Side-chain substitutions in an antibody Fv designed against bacterial lumazine synthase

The target was a bacterial 6,7-dimethyl-8-ribityllumazine synthase, an enzyme of riboflavin biosynthesis. The site was a largely helical surface, bordered by a strand and a loop, that mixed small and aliphatic side chains with charged ones. All structures and binding outcomes described here came from computational prediction, and none was measured.

The target sequence was: MILIVAAQFDKSGNDVIEGLIASAIIVLESHKMSYKLVRVPGAVEIPIAVQRCVYADPKIDAVIALGCVIKGESDHYELVTQSVTQGLTALALKLDLPVVQGVLACHNAGQATDRISLGDEFAQTALALLETLPPRTR

The starting antibody Fv was: VH: QVQLVQSGAEVQKPGASVKVSCKASGYGSSFPLINWVRQATGQGLEWMGWMLISEGVKGYAQKFQGRVTLTRNTSISTAYMELTSLRSEDTAVYYCATINPKKPPSKKLFDYWGQGTLVTVSS VL: DIQLTQSPSSLSASVGDSVTITCRASQGIGSYLAWYQQRPGKVPEVLIYAASKRASGVPSRFSGSGSGTDFTLTISSLQPEDVATYYCQKTDDLLFTFGQGTRLEIK

Computed backbone of the complex, before any changes:
Amino acid sequence: MILIVAAQFDKSGNDVIEGLIASAIIVLESHKMSYKLVRVPGAVEIPIAVQRCVYADPKIDAVIALGCVIKGESDHYELVTQSVTQGLTALALKLDLPVVQGVLACHNAGQATDRISLGDEFAQTALALLETLPPRTR
Amino acid sequence: QVQLVQSGAEVQKPGASVKVSCKASGYGSSFPLINWVRQATGQGLEWMGWMLISEGVKGYAQKFQGRVTLTRNTSISTAYMELTSLRSEDTAVYYCATINPKKPPSKKLFDYWGQGTLVTVSS
Amino acid sequence: DIQLTQSPSSLSASVGDSVTITCRASQGIGSYLAWYQQRPGKVPEVLIYAASKRASGVPSRFSGSGSGTDFTLTISSLQPEDVATYYCQKTDDLLFTFGQGTRLEIK
């Protein structure tokens, strides 16, 4: 089973995260892969949600993290994107399972909208990792 | 096989709202996107938005952002399109359509169409 | 949203003629373009997907070409049953914009 953890907050105004979710789910369903969707308020909440969900459910074999962070006029953008990326990388190694990092880091809403289709690629990456990597030990 | 069955024709006054239903069957427990397309008499096809019934995620065409609301009832596999602040130019046949869930994502084609719902806006 | 512009808006031709309909996207969409045929009183049906591939059951007289921003539907040896409106649609993402349509009539 693949866990999808998706942020709710989307500054783009163009339903980018909704599109990422739908694009990923279509790929997973076409490969007959079961999934579970969990929504969190923002991108920074994704790492803790991944940890809690994986600990609660041993059927989770991989994670797809979905979000969209758009650069503002402050340093908040860099802090958010670095925190999420580092947190998810650390969790992937700690939990010993694939975590596909689908949190978009964009300079403007147009860049985010142009990348809605990446949900397809994030799901294919998760599937490819499950096929290529040996089963988890322990 | 996949079937899309829509609610019946509607007559509405300007400024009112309309809600059209689309019941999907024949696709099993999981189903991809329901899309909404309208066509005024003698006019072209106009894509309005999509919804994934299973998860309630949705997206809208920019022209309809703010006037269209997509909802669903998963227990009866039904999607709804609500259009508000109706004008005479909203008079059209409203279709739901969907892709074949067994085809690869590269084939995001509207293979199945509902029968259409005529919405007439007149004073 | 990306716009699709079809040309011509309408055309009239004789049985046996070859006709060409074009579709231009406002931005590149790769080969992710579909063509639909809508006969009078019917719902639209897929003719061509991925710019050039015929859908199941579509006669070989229908062919598509193009990539990026410029796409073409060609109907060779026009038949009476080809009276319809033809639409292009972008399919590269979840923004499923249609072209405005091309009405084909038989003389």
């Amino acid at each position: 089973m693949i866990l999808i953890v998706a942020a709710q907050f989307d500054k783009s105004g163009n339903d980018v995260i909704e599109g990422l979710i739908a694009s990923a789910i279509i790929v997973l369903e076409s490969h007959k892969m079961s999934y579970k969707l969990v929504r969190v308020p923002g991108a920074v909440e994704i790492p803790i949600a991944v940890q809690r969900c994986v600990y609660a459910d041993p059927k989770i074999d991989a994670v797809i993290a979905l979000g969209c962070v758009i650069k503002g006029e402050s340093d908040h953008y860099e802090l958010v994107t670095q925190s999420v990326t580092q947190g998810l990388t650390a969790l992937a190694l700690k939990l010993d399972l694939p975590v596909v990092q689908g949190v978009l880091a964009c300079h403007n809403a147009g860049q985010a909208t142009d990348r809605i289709s990446l949900g397809d690629e994030f799901a294919q990456t998760a599937l490819a990792l499950l096929e290529t990597l040996p089963p988890r030990t322990r | 096989q996949v079937q899309l069955v829509q609610s019946g024709a509607e007559v509405q006054k300007p400024g009112a709202s309309v809600k059209v239903s689309c019941k999907a069957s024949g696709y099993g427990s999981s189903f991809p996107l329901i899309n909404w397309v309208r066509q005024a008499t003698g006019q072209g096809l106009e894509w309005m938005g999509w919804m994934l019934i299973s998860e309630g995620v949705k997206g809208y065409a920019q022209k309809f952002q703010g006037r269209v609301t997509l909802t669903r009832n998963t227990s009866i596999s039904t999607a709804y399109m609500e259009l508000t602040s109706l004008r005479s130019e909203d008079t059209a046949v409203y279709y739901c359509a969907t892709i074949n869930p067994k085809k690869p994502p590269s084939k995001k084609l509207f293979d199945y169409w509902g029968q259409g719902t005529l919405v007439t806006v007149s004073s | 949203d990306i716009q699709l512009t079809q040309s011509p808006s309408s055309l009239s031709a004789s049985v046996g003629d070859s006709v060409t309909i074009t579709c231009r996207a406002s931005q590149g969409i790769g080969s992710y373009l579909a063509w639909y045929q809508q006969r009078p009183g019917k719902v639209p049906e897929v003719l061509i997907y991925a710019a050039s591939k015929r859908a199941s059951g579509v006669p070989s007289r229908f062919s598509g070409s193009g990539s990026g921003t410029d796409f073409t539907l060609t109907i060779s040896s026009l038949q009476p049953e080809d009276v319809a409106t033809y639409y292009c649609q972008k399919t590269d993402d979840l923004l499923f914009t249609f072209g405005q349509g091309t009405r084909l009539e038989i003389k």

Residues were numbered sequentially along each chain, without an antibody numbering scheme. Initially, CDR-H2 supplied most of the contacts, covering target E18, G19, I21, A22 and I25 on a helix and Y35 and L37 on the strand. Heavy-chain P105 met target V27, and light-chain L94 met target G19. Each variant was made from, and compared with, the best design so far, called the reference.

The first variant carried heavy-chain E55S, replacing a CDR-H2 glutamate that hydrogen-bonded to target Y35 and lay against target L37. Predicted binding was greatly reduced. The Fv could not be placed reliably on the target, so no new contacts could be assigned. Serine was probably too short to reach the strand as glutamate had.

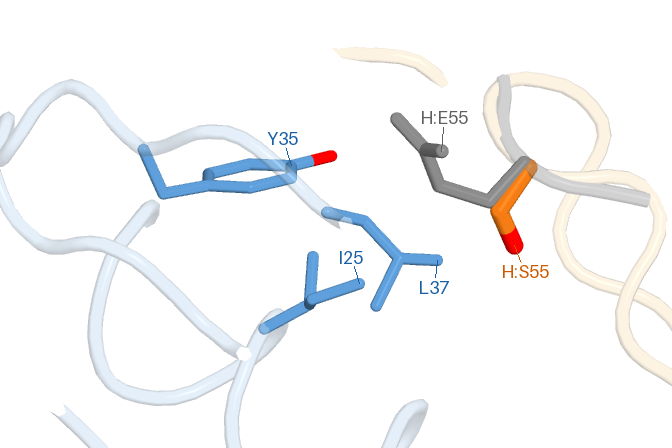
Heavy-chain E55S overlaid on the reference pose, with the old side chain in gray, the new one in orange and target I25, Y35 and L37 in blue. These views use one predicted model apiece and draw its polar contacts as dashes; only those that persist from model to model count as bonds in the text.

Light-chain L95D altered a CDR-L3 leucine that had no consistent contact with the target. It was predicted to weaken binding severely, and no dependable pose emerged. The contacts did not explain this, although a carboxylate may have been costly in a partly enclosed position.

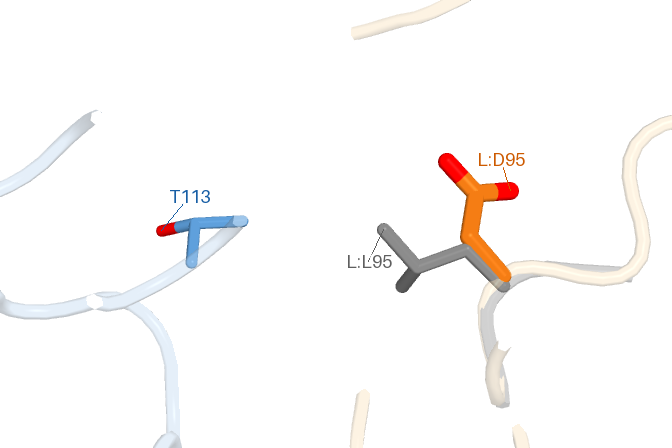
Light-chain L95D overlaid on the reference pose near target T113.

In CDR-H2, heavy-chain L52I exchanged a leucine resting on target I25 for its isomer. Predicted binding improved, and this variant became the reference. Isoleucine kept the contact with target I25 and also reached target A22, which heavy-chain V57 ceased to touch. Branching closer to the backbone appeared to fit this part of the helix better.

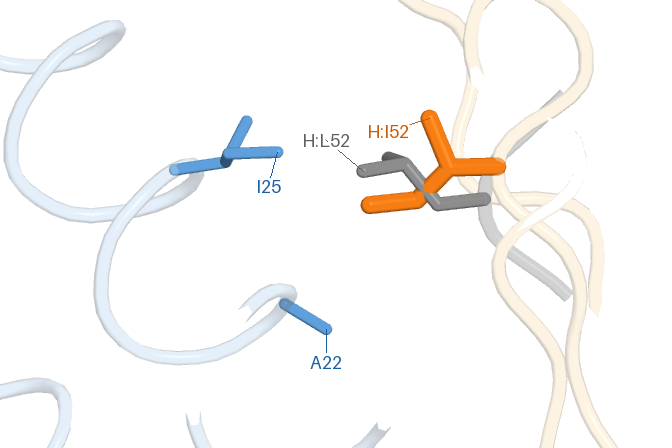
Heavy-chain L52I with target A22 and I25.

The next variant combined heavy-chain I52V, P101H and P105V. I52 had covered target A22 and I25, while in CDR-H3, P101 had grazed target E29 and S30, and P105 had rested on target I26 and V27. Together the substitutions greatly reduced predicted binding. The pose shifted, and heavy-chain E55 lost its contact with target Y35. Of the new residues, V52 reached only target A22, H101 brushed target S30, and V105 kept both of the proline's partners. A shorter side chain at 52 or a looser loop without the two prolines could have been responsible, but their effects were not separated.

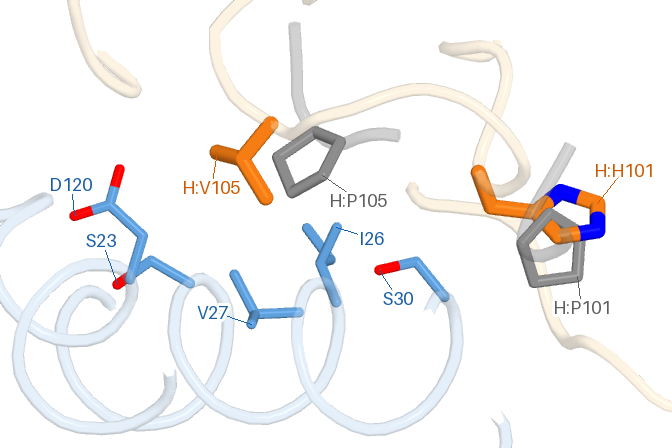
Heavy-chain P105V and P101H with target S23, I26, V27, S30 and D120.

Heavy-chain E55K reversed the charge of the glutamate, which in this reference lay against target Y35 and L37. Predicted binding fell sharply, and the complex had no well-defined arrangement. Since both a short serine and a long lysine had fared poorly, the position probably needed the carboxylate as well as its reach.

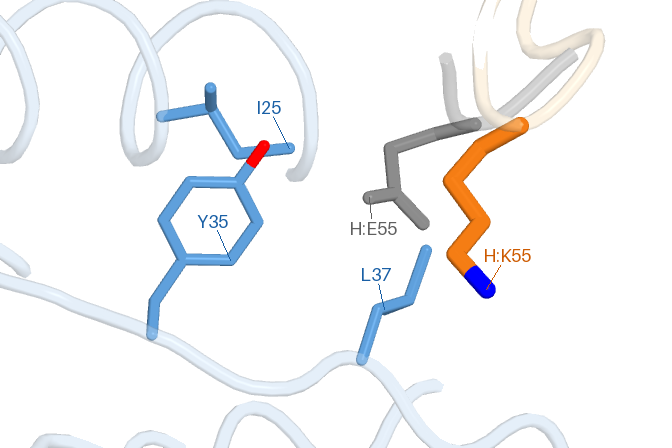
Heavy-chain E55K overlaid on the reference pose beside target I25, Y35 and L37.

Light-chain L94Y put an aromatic ring in place of the CDR-L3 leucine that sat on target G19 and A22. This was predicted to weaken binding greatly, leaving the position of the Fv uncertain. Glycine and alanine allow a close approach to a helix, and the larger, stiffer tyrosine may not have fitted the space.

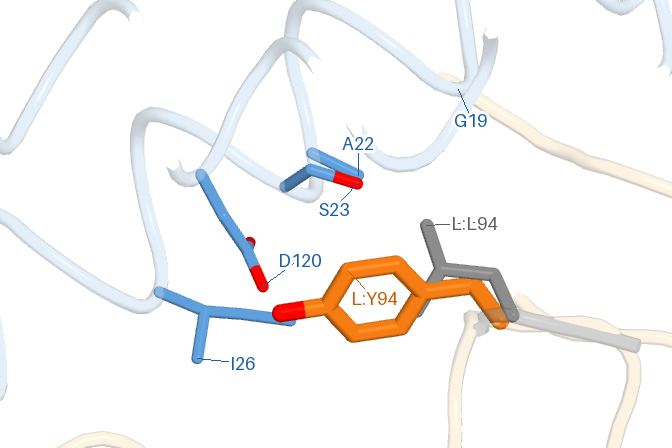
Light-chain L94Y overlaid on the reference pose with target G19, A22, S23, I26 and D120.

Heavy-chain W50I replaced the CDR-H2 tryptophan that spanned target E18, G19 and A22. A large reduction in predicted binding followed, with no reliable pose. The broad, flat indole probably covered this shallow patch in a way that isoleucine could not.

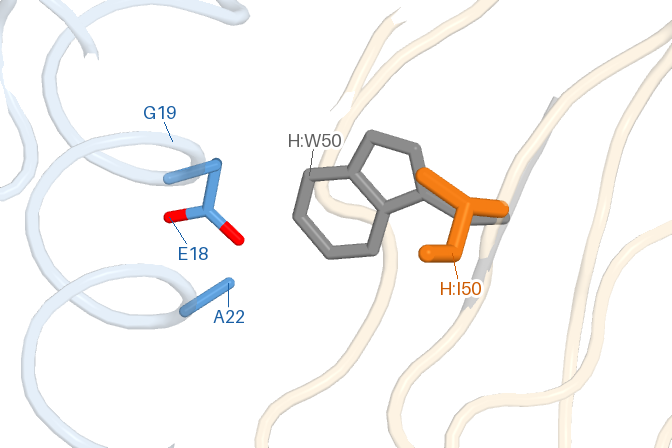
Heavy-chain W50I overlaid on the reference pose with target E18, G19 and A22.

At the base of CDR-H3, heavy-chain I99K introduced a charge where isoleucine had made no persistent target contact. Predicted binding was much reduced, and no settled complex was obtained. Direct contacts offered no explanation, but the isoleucine may have supported the loop from within.

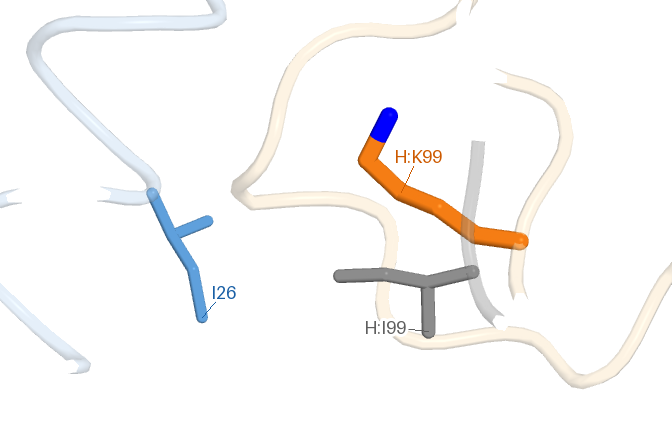
Heavy-chain I99K overlaid on the reference pose near target I26.

Heavy-chain S30D changed a CDR-H1 serine that only brushed target E29. Predicted binding was essentially unchanged, and the substitution was not retained. The aspartate made no stable target contact, suggesting that it could remain in solvent at the rim of the interface.

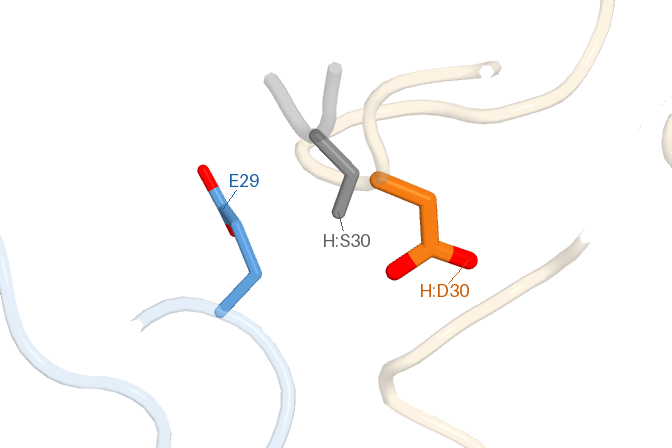
Heavy-chain S30D with target E29.

Another variant joined heavy-chain G56L and P101E with light-chain D92N. All three original residues had made only glancing contacts: G56 in CDR-H2 with target E18, P101 with target E29 and S30, and D92 in CDR-L3 with target S117. The combination was predicted to weaken binding markedly and gave no trustworthy pose. Repulsion between the new glutamate and target E29 was plausible, as was strain from losing a loop glycine, but no single substitution could be blamed.

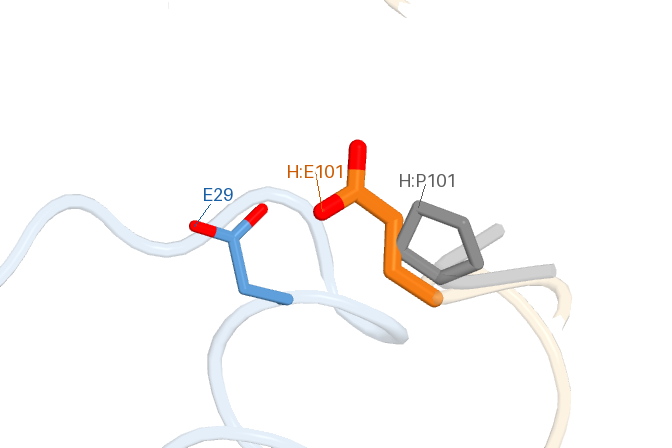
Heavy-chain P101E overlaid on the reference pose near target E29.

Heavy-chain P105R replaced the CDR-H3 proline lying on target I26 and V27. Predicted binding was reduced. The arginine gave up those contacts for a salt bridge with target D120, and heavy-chain K108 gained contact with target I26. The added ion pair apparently did not repay the loss of the proline's nonpolar contacts or its restraint on the loop.

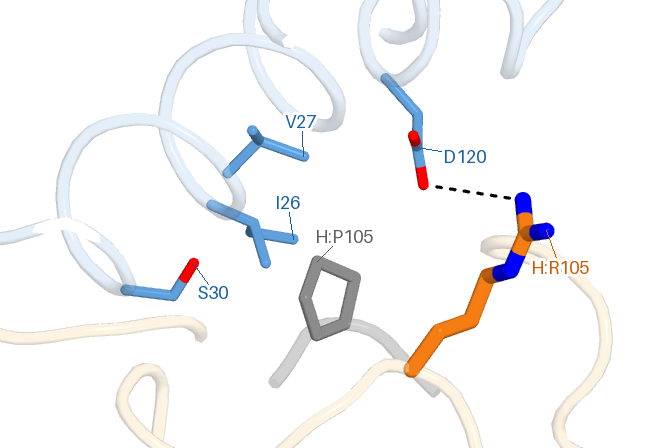
Heavy-chain P105R with target I26, V27, S30 and D120.

Further along CDR-H3, heavy-chain K108Y replaced a lysine that formed a salt bridge with target D120. The substitution was predicted to strengthen binding and joined heavy-chain L52I in the reference. The tyrosine lay against target I26 and S117, while heavy-chain K107 took over the salt bridge. Light-chain L94 also gained a backbone hydrogen bond to target S117, and light-chain L95 met target I116. The ring seemed to bridge two helical segments of the target without sacrificing the charge pairing.

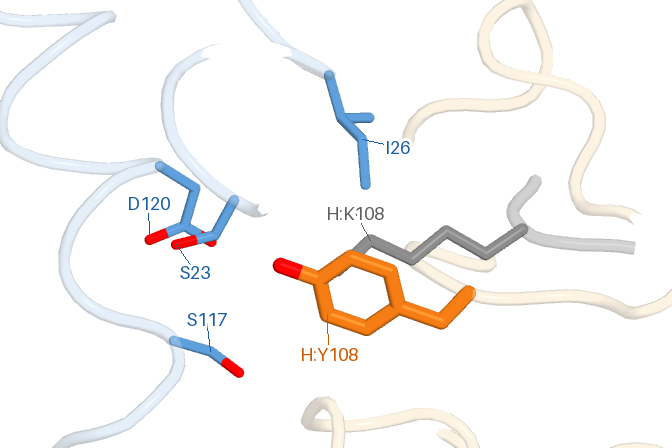
Heavy-chain K108Y with target S23, I26, S117 and D120.

Light-chain L95E changed the leucine that now rested on target I116. Predicted binding dropped steeply. The glutamate found no lasting partner, and heavy-chain Y108 lost contact with target S117. Together with the earlier aspartate, this suggested that the position tolerated negative charge poorly, whether or not its leucine directly touched the target.

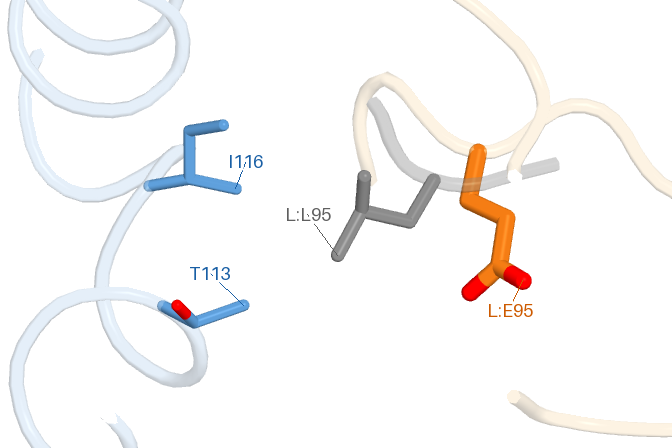
Light-chain L95E with target T113 and I116.

Heavy-chain Y108N exchanged the ring lying against target I26 and S117 for a small amide. It was predicted to weaken binding greatly, and the Fv had no clear placement. Asparagine probably offered neither the broad surface of tyrosine nor the reach and charge of the original lysine.

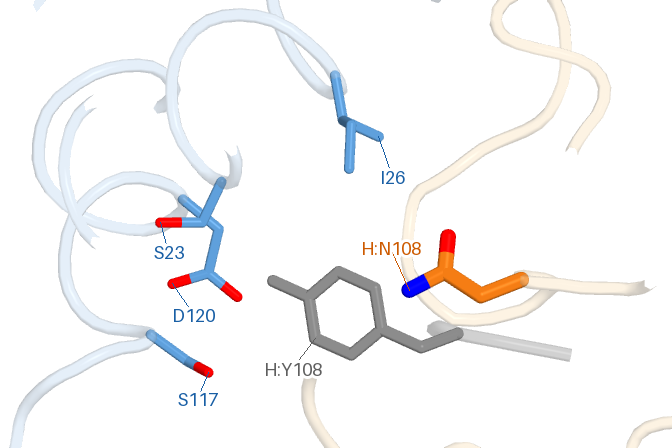
Heavy-chain Y108N overlaid on the reference pose with target S23, I26, S117 and D120.

Heavy-chain P32V and F110W were then combined with light-chain D93N. Neither P32 in CDR-H1 nor F110 in CDR-H3 had consistently touched the target, whereas D93 in CDR-L3 lay against target I116. Predicted binding improved, and all three were carried forward. V32 and W110 still made no regular target contact, and N93 stayed on target I116. The gains appeared elsewhere, as heavy-chain F31 met target I25 and E29, and heavy-chain K103 met target H31. The heavy-chain loops may have resettled, and a neutral amide may have suited the target isoleucine better, but the individual contributions remained unknown.

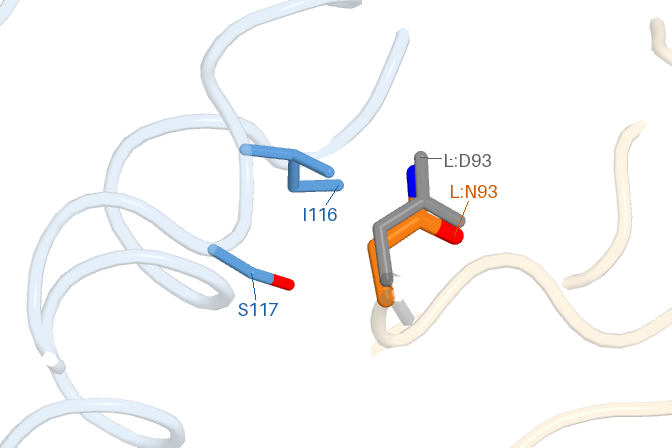
Light-chain D93N with target I116 and S117.

This last variant was the best overall, with predicted binding greatly improved over the start and a confidently modelled interface. It carried heavy-chain P32V, L52I, K108Y and F110W, and light-chain D93N.

Its sequence was: VH: QVQLVQSGAEVQKPGASVKVSCKASGYGSSFVLINWVRQATGQGLEWMGWMIISEGVKGYAQKFQGRVTLTRNTSISTAYMELTSLRSEDTAVYYCATINPKKPPSKYLWDYWGQGTLVTVSS VL: DIQLTQSPSSLSASVGDSVTITCRASQGIGSYLAWYQQRPGKVPEVLIYAASKRASGVPSRFSGSGSGTDFTLTISSLQPEDVATYYCQKTDNLLFTFGQGTRLEIK

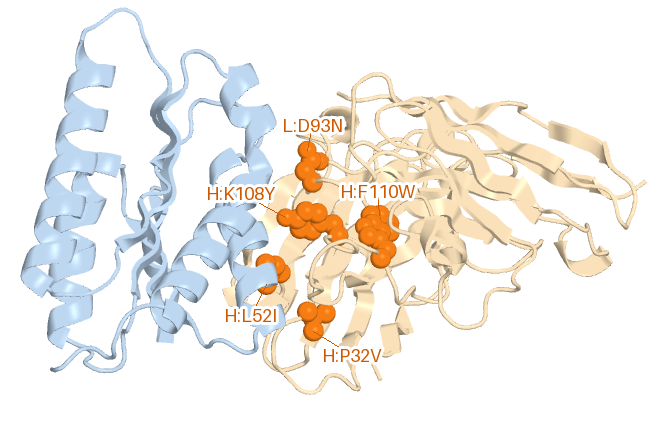
The whole final complex, with the target in pale blue, the Fv in pale orange and the side chains that differed from the start as orange spheres.

Overall, the predictions favored closely fitted nonpolar cover of the target helix from E18 to I26. This meant a broad tryptophan at heavy-chain 50, isoleucine at heavy-chain 52 and leucine at light-chain 94, with heavy-chain F31 and P101 extending the cover to target E29. Tyrosine at heavy-chain 108 linked that helix to target S117, and leucine at light-chain 95 covered target I116. Around this core, the favored design kept glutamate at heavy-chain 55 beside target Y35, lysine at heavy-chain 107 paired with target D120, and backbone hydrogen bonds joining heavy-chain K58 and Y60 to target E18 and D15, respectively.

The predictions disfavored shrinking the aromatic residues at heavy-chain 50 and 108, placing a bulky ring at light-chain 94, and replacing heavy-chain E55 with serine or lysine. They also weighed against acids at light-chain 95, lysine at heavy-chain 99, and trading the proline at heavy-chain 105 for a salt-bridging arginine.